The target was a lipocalin-like domain-containing protein from Hymenobacteraceae.

Target sequence: MKNYPLLLLLFCATLFTTACSKDDEDPAPTKEEMVQNKRWQITGFTVSNILIGTIDYYASLESCQKDNYLEFKPGNVLLANEGATKCDPAAPQQTQGTWKIEGDVMTLSAPGLTAGLPVTELKLTIKELTATTLTADFNESISGLPVTGTVKMTAM

Starting nanobody: EVQLVESGGGLVQPGGSLRLSCAASGFTFSSNSMGWFRQAPGQEREFVAWIYHDGSKTYYSDSAKGRFTISRDNAKNTVYLQMNSLKPEDTGVYFCAKARLLGIYPEEYDSWGQGTQVTVSS

Here is the predicted structure of the unmutated complex.
């Protein structure tokens, strides 16, 4: 067993290369982890059906609605906050609902969260989720016709 | 409180014209879409026309398209329905309504006027 240093060096170099891999560090965050402990503000909202076409619903919102934000808390607790300005001074500053993520589908339920849609839960198909951006689509049915749209949120 | 007050209805001969108005108060008019519906006796309310909050988009039922024009004046908090080439089938009570999101389904409207009668008869 002469000259093992060369084989050990090649084996150590292979192990060293594997040990320096990013895959040996912390695992990538889950979707749940990426949405938690942040304030998410809606920054885009389009709505479509085949009869009217697409409208920019976000552009029609009042400024007191645009500063609202969501917080995703552990235990599937969703906090909806009125932000710096309230459209109704008598409304509570914060309300509580629920959230969950199953695969690419985020399901949100909170008082007033679906105020623009006649549904009890908002089911969003996540298309993009980064540390600061969330883009998701929805597809609902109103009187037998599909109503689709895209929601964009930005972490504050 | 939201108030919607329609006016401009009446009796007209076939082929005639009417202009309906709807005065709105109690909400931010320029931030909301508006619609017109009509109801004949024994019938459900029927969609007629919808207009986006800034007037940039409109949509009409098949029966209204080409004959009716919805418009709005956000400075006067008023929505209009110009009805031309009127037919007996257009007879009914016409309602102005405030839309939340989209505006072609009754369940998307959260406030309604009392209506104005349109009668098309010789």
């Amino acid at each position: 067993m002469k000259n093992y240093p060369l084989l050990l060096l090649l084996f150590c170099a292979t192990l060293f290369t594997t040990a320096c891999s990013k895959d040996d560090e912390d695992p990538a965050p889950t979707k749940e982890e990426m949405v938690q402990n942040k304030r998410w503000q809606i920054t885009g909202f389009t709505v479509s059906n085949i009869l009217i076409g697409t409208i920019d619903y976000y552009a029609s919102l009042e400024s007191c609605q645009k500063d609202n934000y969501l917080e995703f808390k552990p235990g599937n607790v969703l906090l909806a906050n009125e932000g710096a300005t309230k459209c109704d001074p008598a409304a509570p500053q914060q309300t509580q609902g629920t959230w969950k993520i199953e695969g690419d589908v985020m399901t949100l339920s909170a008082p007033g969260l679906t105020a623009g849609l006649p549904v009890t839960e908002l089911k969003l198909t996540i298309k993009e989720l980064t540390a600061t951006t969330l883009t998701a689509d929805f597809n609902e049915s109103i009187s037998g016709l599909p109503v689709t749209g895209t929601v964009k949120m930005t972490a504050m | 409180e939201v108030q919607l007050v329609e006016s401009g209805g009446g009796l007209v001969q076939p082929g005639g014209s009417l202009r309906l108005s709807c005065a709105a108060s109690g909400f931010t008019f320029s931030s909301n879409s508006m619609g017109w519906f009509r109801q004949a006796p024994g019938q459900e309310r029927e969609f007629v026309a919808w207009i986006y909050h800034d007037g940039s988009k409109t949509y009409y039922s098949d029966s209204a398209k080409g004959r009716f024009t919805i418009s709005r004046d956000n400075a006067k908090n008023t929505v209009y329905l110009q009805m031309n080439s009127l037919k007996p089938e257009d007879t009914g009570v016409y309602f102005c309504a405030k839309a939340r999101l989209l505006g072609i389904y009754p369940e998307e409207y959260d406030s309604w006027g009392q209506g104005t009668q349109v009668t098309v008869s010789s």

All structures and binding changes described here were computed, not measured.

The first candidate put histidine in place of Ser31 in the nanobody's CDR1, and predicted binding was stronger. Serine had only grazed the target's Ser60 and Glu62, whereas histidine rested against both, probably thanks to its longer reach. Elsewhere, the binder's Lys57 gained a hydrogen bond to the backbone of target Thr54, while its His53 lost contact with target Ser60. This candidate became the parent, the design on which further mutations were made.

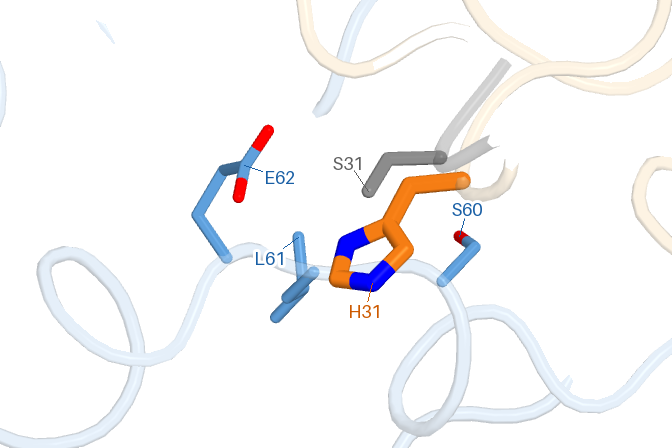
Histidine (orange) in place of Ser31 (gray), with the target's Ser60, Leu61 and Glu62 in blue. Each close-up shows one of several predicted models, with close polar atoms joined by dashes; only those that persist from model to model count as bonds in the text.

With tyrosine in place of the new His31, the nanobody was predicted to bind much more weakly. Histidine had lain against target Ser60 and Glu62, but no reliable complex emerged with tyrosine. The site may have room for a small ring and not for a longer one. His31 stayed.

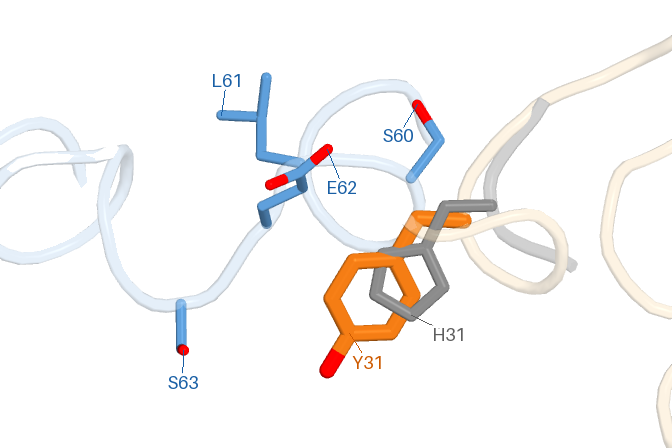
Tyrosine in place of His31, beside target Ser60, Leu61, Glu62 and Ser63.

In CDR3, glycine in place of Arg100 made predicted binding far weaker. The arginine had leaned on the target's Gly116, and without it the nanobody could not be placed with confidence. Glycine removes the side chain and frees the backbone, so it may also have loosened the loop.

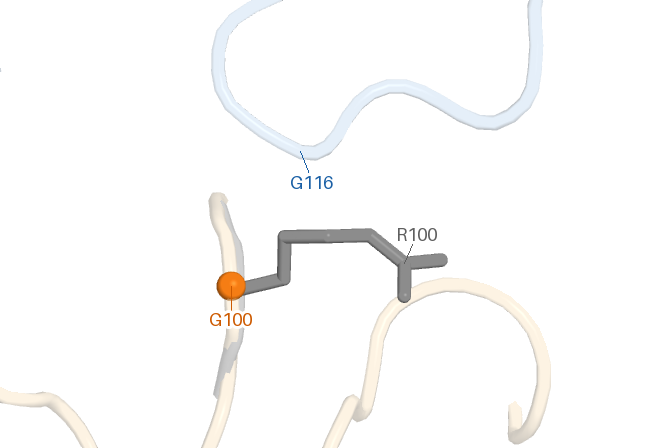
Glycine in place of Arg100, near target Gly116.

Next door, phenylalanine went in place of Leu101, and predicted binding was much weaker than the parent's. Leucine had sat among the target's hydrophobic Val47, Tyr57 and Leu117. Phenylalanine kept the latter two and reached target Phe45 and Gly116, but gave up Val47, while the binder's Leu102 lost target Asn49 and Val147. Despite some new contacts elsewhere, the rigid ring seems to have fitted poorly and disturbed its neighbor.

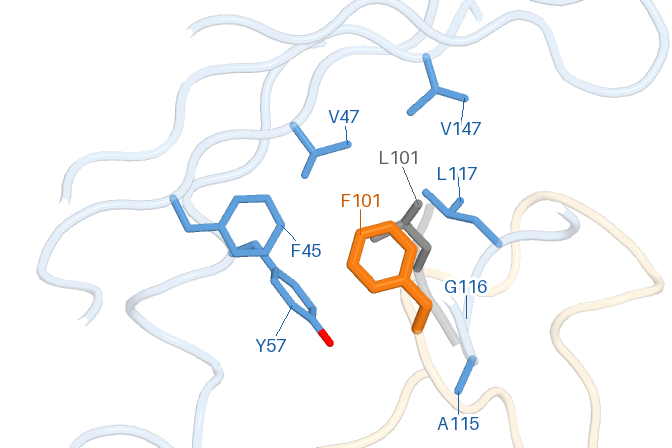
Phenylalanine in place of Leu101, among target residues including Phe45, Val47, Tyr57 and Leu117.

A candidate with methionine in place of Tyr59, in CDR2, was predicted to bind more weakly. Tyrosine had covered Leu51 and Ile52 on a target loop, whereas methionine only brushed Leu51. The binder's Leu101 and Leu102 also slipped off target Leu117 and Val47, respectively. A thin, flexible chain was apparently a poor substitute for a broad ring.

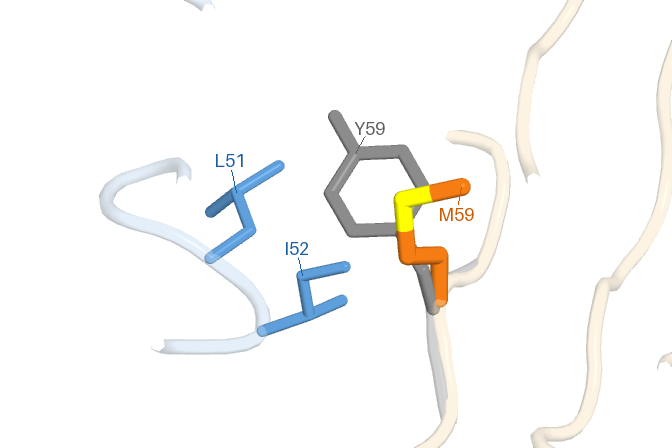
Methionine in place of Tyr59, by target Leu51 and Ile52, with the parent laid onto the candidate's pose.

Methionine was also tried in place of the binder's Trp50, where predicted binding came out far weaker. Tryptophan had pressed against the target's Ile52 and Ile55. The candidate gave no trustworthy structure to compare, but the result suggests that hydrophobic character alone could not replace the large ring system.

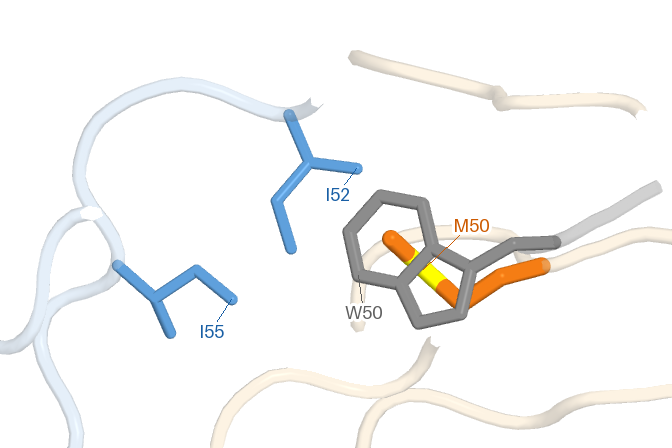
Methionine in place of Trp50, next to target Ile52 and Ile55.

Back in CDR3, methionine in place of Leu101 gave a nanobody predicted to bind more tightly. It kept leucine's contacts with target Val47, Tyr57 and Leu117 and added Ala115, although the binder's Leu102 lost touch with target Val147. An unbranched, flexible side chain could plausibly follow the contours of this patch better than either leucine or phenylalanine. The candidate became the parent, now carrying His31 and Met101.

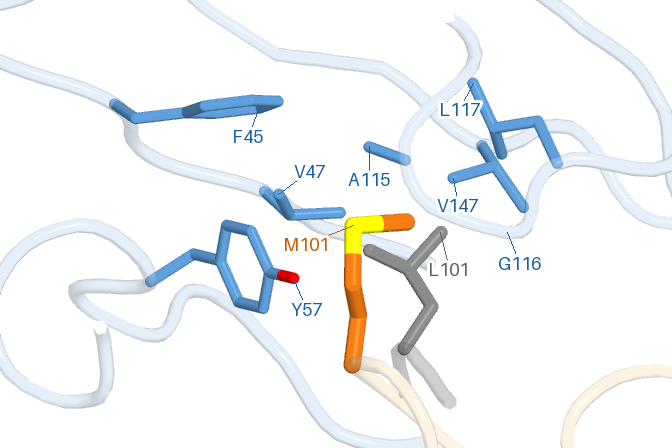
Methionine in place of Leu101, among target residues including Val47, Tyr57, Ala115 and Leu117.

On this parent, valine in place of Trp50 left predicted binding much weaker. Tryptophan had spanned target Ile52 and Ile55, and with valine the binding arrangement was uncertain. Valine resembles those isoleucines chemically, but it was probably too short to fill the space beside them.

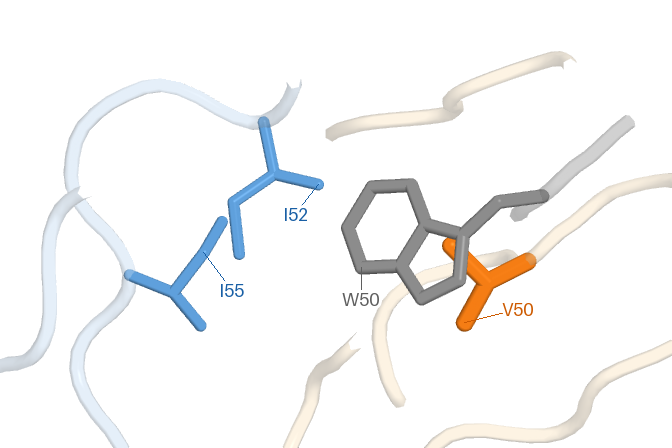
Valine in place of Trp50, next to target Ile52 and Ile55.

Another CDR2 candidate carried lysine in place of Tyr52 and was predicted to bind far more weakly. The tyrosine had done two jobs, lying against target Ile55 and hydrogen bonding to the backbone of target Asp56. No dependable complex was found for lysine. It can donate hydrogen bonds, but it lacks the rigid ring that probably let tyrosine do both jobs at once.

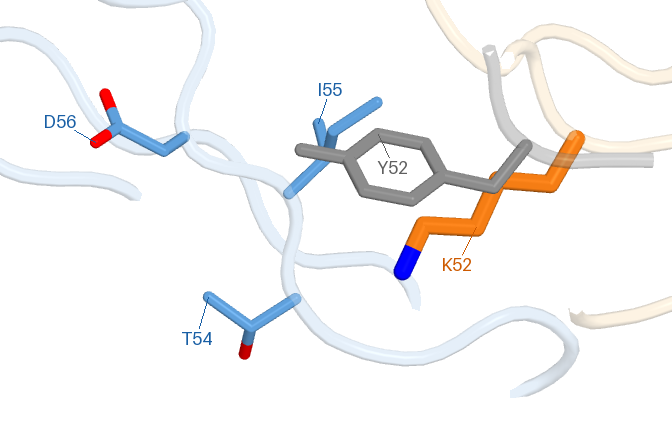
Lysine in place of Tyr52, alongside target Thr54, Ile55 and Asp56.

When lysine went in place of the binder's Met101, predicted binding was much weaker. Methionine had nestled among target Val47, Tyr57, Ala115 and Leu117, while the lysine candidate had no convincing placement. The two side chains are similarly long and flexible, which points to the cost of burying a charge in a hydrophobic patch.

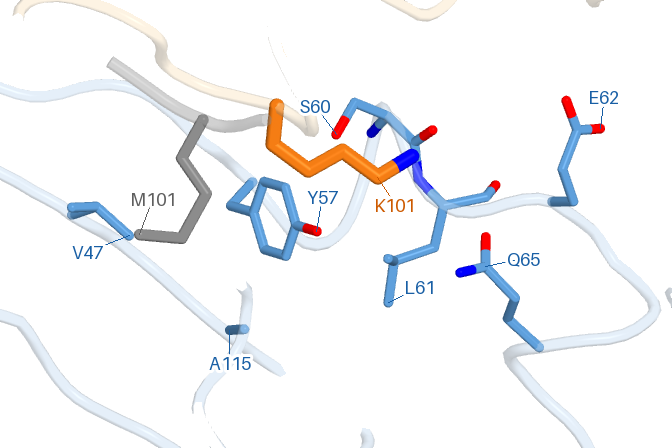
Lysine in place of Met101, laid onto the parent's pose near target residues including Val47, Tyr57 and Ala115.

Leucine in place of Gly103, in CDR3, produced far weaker predicted binding. Glycine had hardly reached the target's Ile52, and leucine made real contact with it. However, the binder's Ile104 lost its own hold on Ile52, and its Leu102 lost target Ser48 and Asn49. The added bulk seems to have displaced the neighbors, or the loop may have needed a backbone shape that suits glycine.

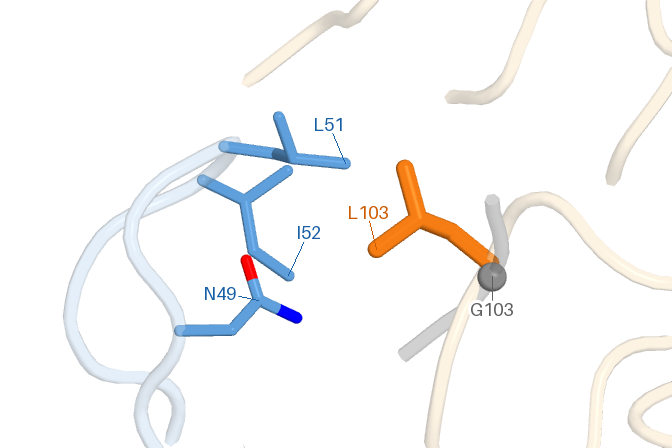
Leucine in place of Gly103, near target Asn49, Leu51 and Ile52.

With arginine in place of Tyr105, the nanobody was predicted to bind much more weakly. Tyrosine had lain across another stretch of the target, made up of Ile142, Ser143 and Leu145. The new complex was too uncertain to interpret, but a charged group would be expected to suit this largely nonpolar surface less well than an aromatic ring.

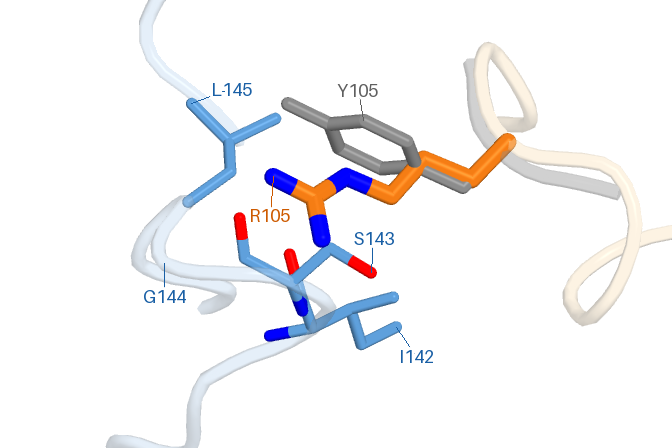
Arginine in place of Tyr105, laid onto the parent's pose beside target Ile142, Ser143, Gly144 and Leu145.

The next mutation put aspartate in place of the binder's Ile104, and predicted binding was far weaker. Isoleucine had met the target's Leu51 and Ile52, and the candidate yielded no reliable bound structure. Aspartate likely removed that hydrophobic contact and brought a negative charge to side chains that cannot compensate for it.

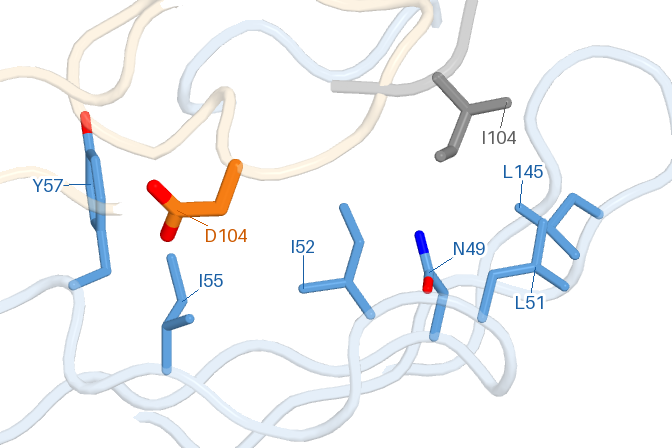
Aspartate in place of Ile104, laid onto the parent's pose near target residues including Leu51, Ile52 and Leu145.

In CDR2, isoleucine in place of Tyr59 gave a candidate predicted to bind much more weakly. The parent's tyrosine had covered target Leu51 and Ile52, while the isoleucine version could not be positioned confidently. Together with the methionine result, this suggests that the ring's reach and flat shape mattered more than hydrophobicity alone.

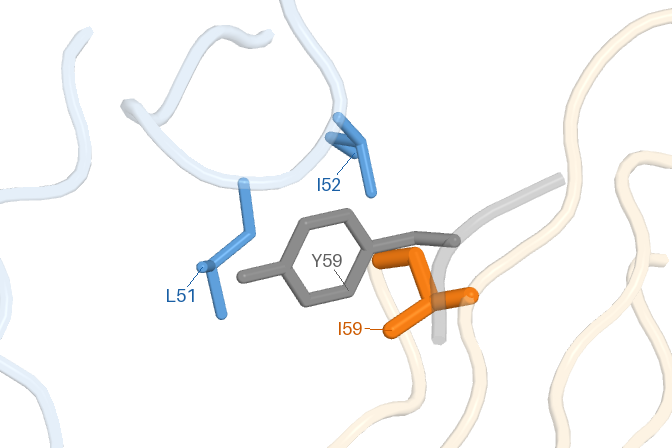
Isoleucine in place of Tyr59, by target Leu51 and Ile52.

Phenylalanine in place of His53, also in CDR2, made predicted binding stronger. In the parent, the histidine had made no consistent contact with the target. Phenylalanine settled against Ala59 and Ser60 on a target helix, perhaps because a larger, less polar ring lies more readily over these small residues. The binder's Thr28 also gained contact with target Glu62 and its Met101 with target Phe45, though its Trp50 lost target Ile55. This mutation was kept.

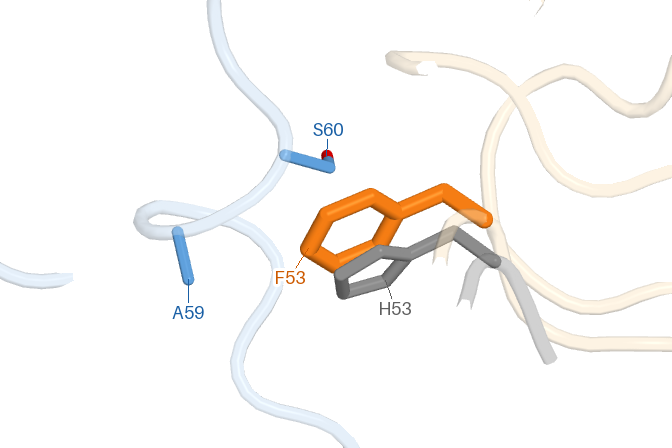
Phenylalanine in place of His53, beside target Ala59 and Ser60.

The best design of the series therefore combined His31, Phe53 and Met101. Its interface was modelled with confidence, and it was predicted to bind far more tightly than the starting nanobody.

Final sequence: EVQLVESGGGLVQPGGSLRLSCAASGFTFSHNSMGWFRQAPGQEREFVAWIYFDGSKTYYSDSAKGRFTISRDNAKNTVYLQMNSLKPEDTGVYFCAKARMLGIYPEEYDSWGQGTQVTVSS

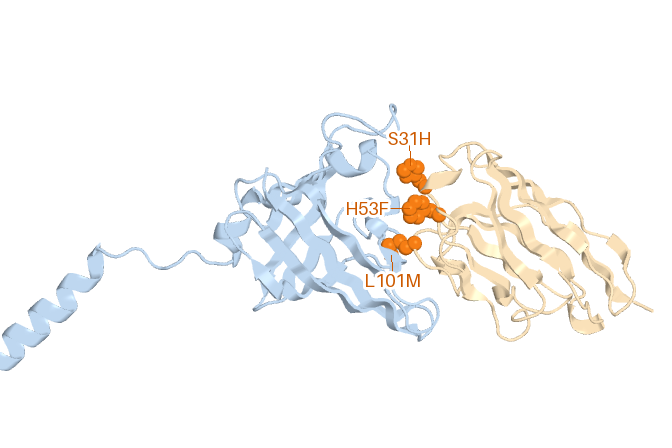
The whole final complex, with the target in pale blue, the nanobody in pale orange and its His31, Phe53 and Met101 side chains as orange spheres.

Overall, the predictions favored a binder that covered the target's hydrophobic residues with closely fitted side chains. In CDR3, that meant a flexible, uncharged Met101 for the patch around target Phe45, Val47, Tyr57 and Leu117, aliphatic Leu102 and Ile104 around target Ile52, and an aromatic Tyr105 over target Ile142 and Leu145. Arg100 and Gly103 were also worth keeping in this loop, although each was compared with only one alternative.

In CDR2, the predictions favored aromatic rings: Trp50, Tyr52 and Tyr59 along the target stretch from Leu51 to Asp56, and Phe53 against the helix. In CDR1, histidine at position 31 suited the polar edge at target Ser60 and Glu62 better than serine or tyrosine. The mutations to avoid, by these predictions, were those that put charges at hydrophobic contacts, replaced the CDR2 rings with nonaromatic chains, or added too much bulk at binder positions 31, 101 and 103.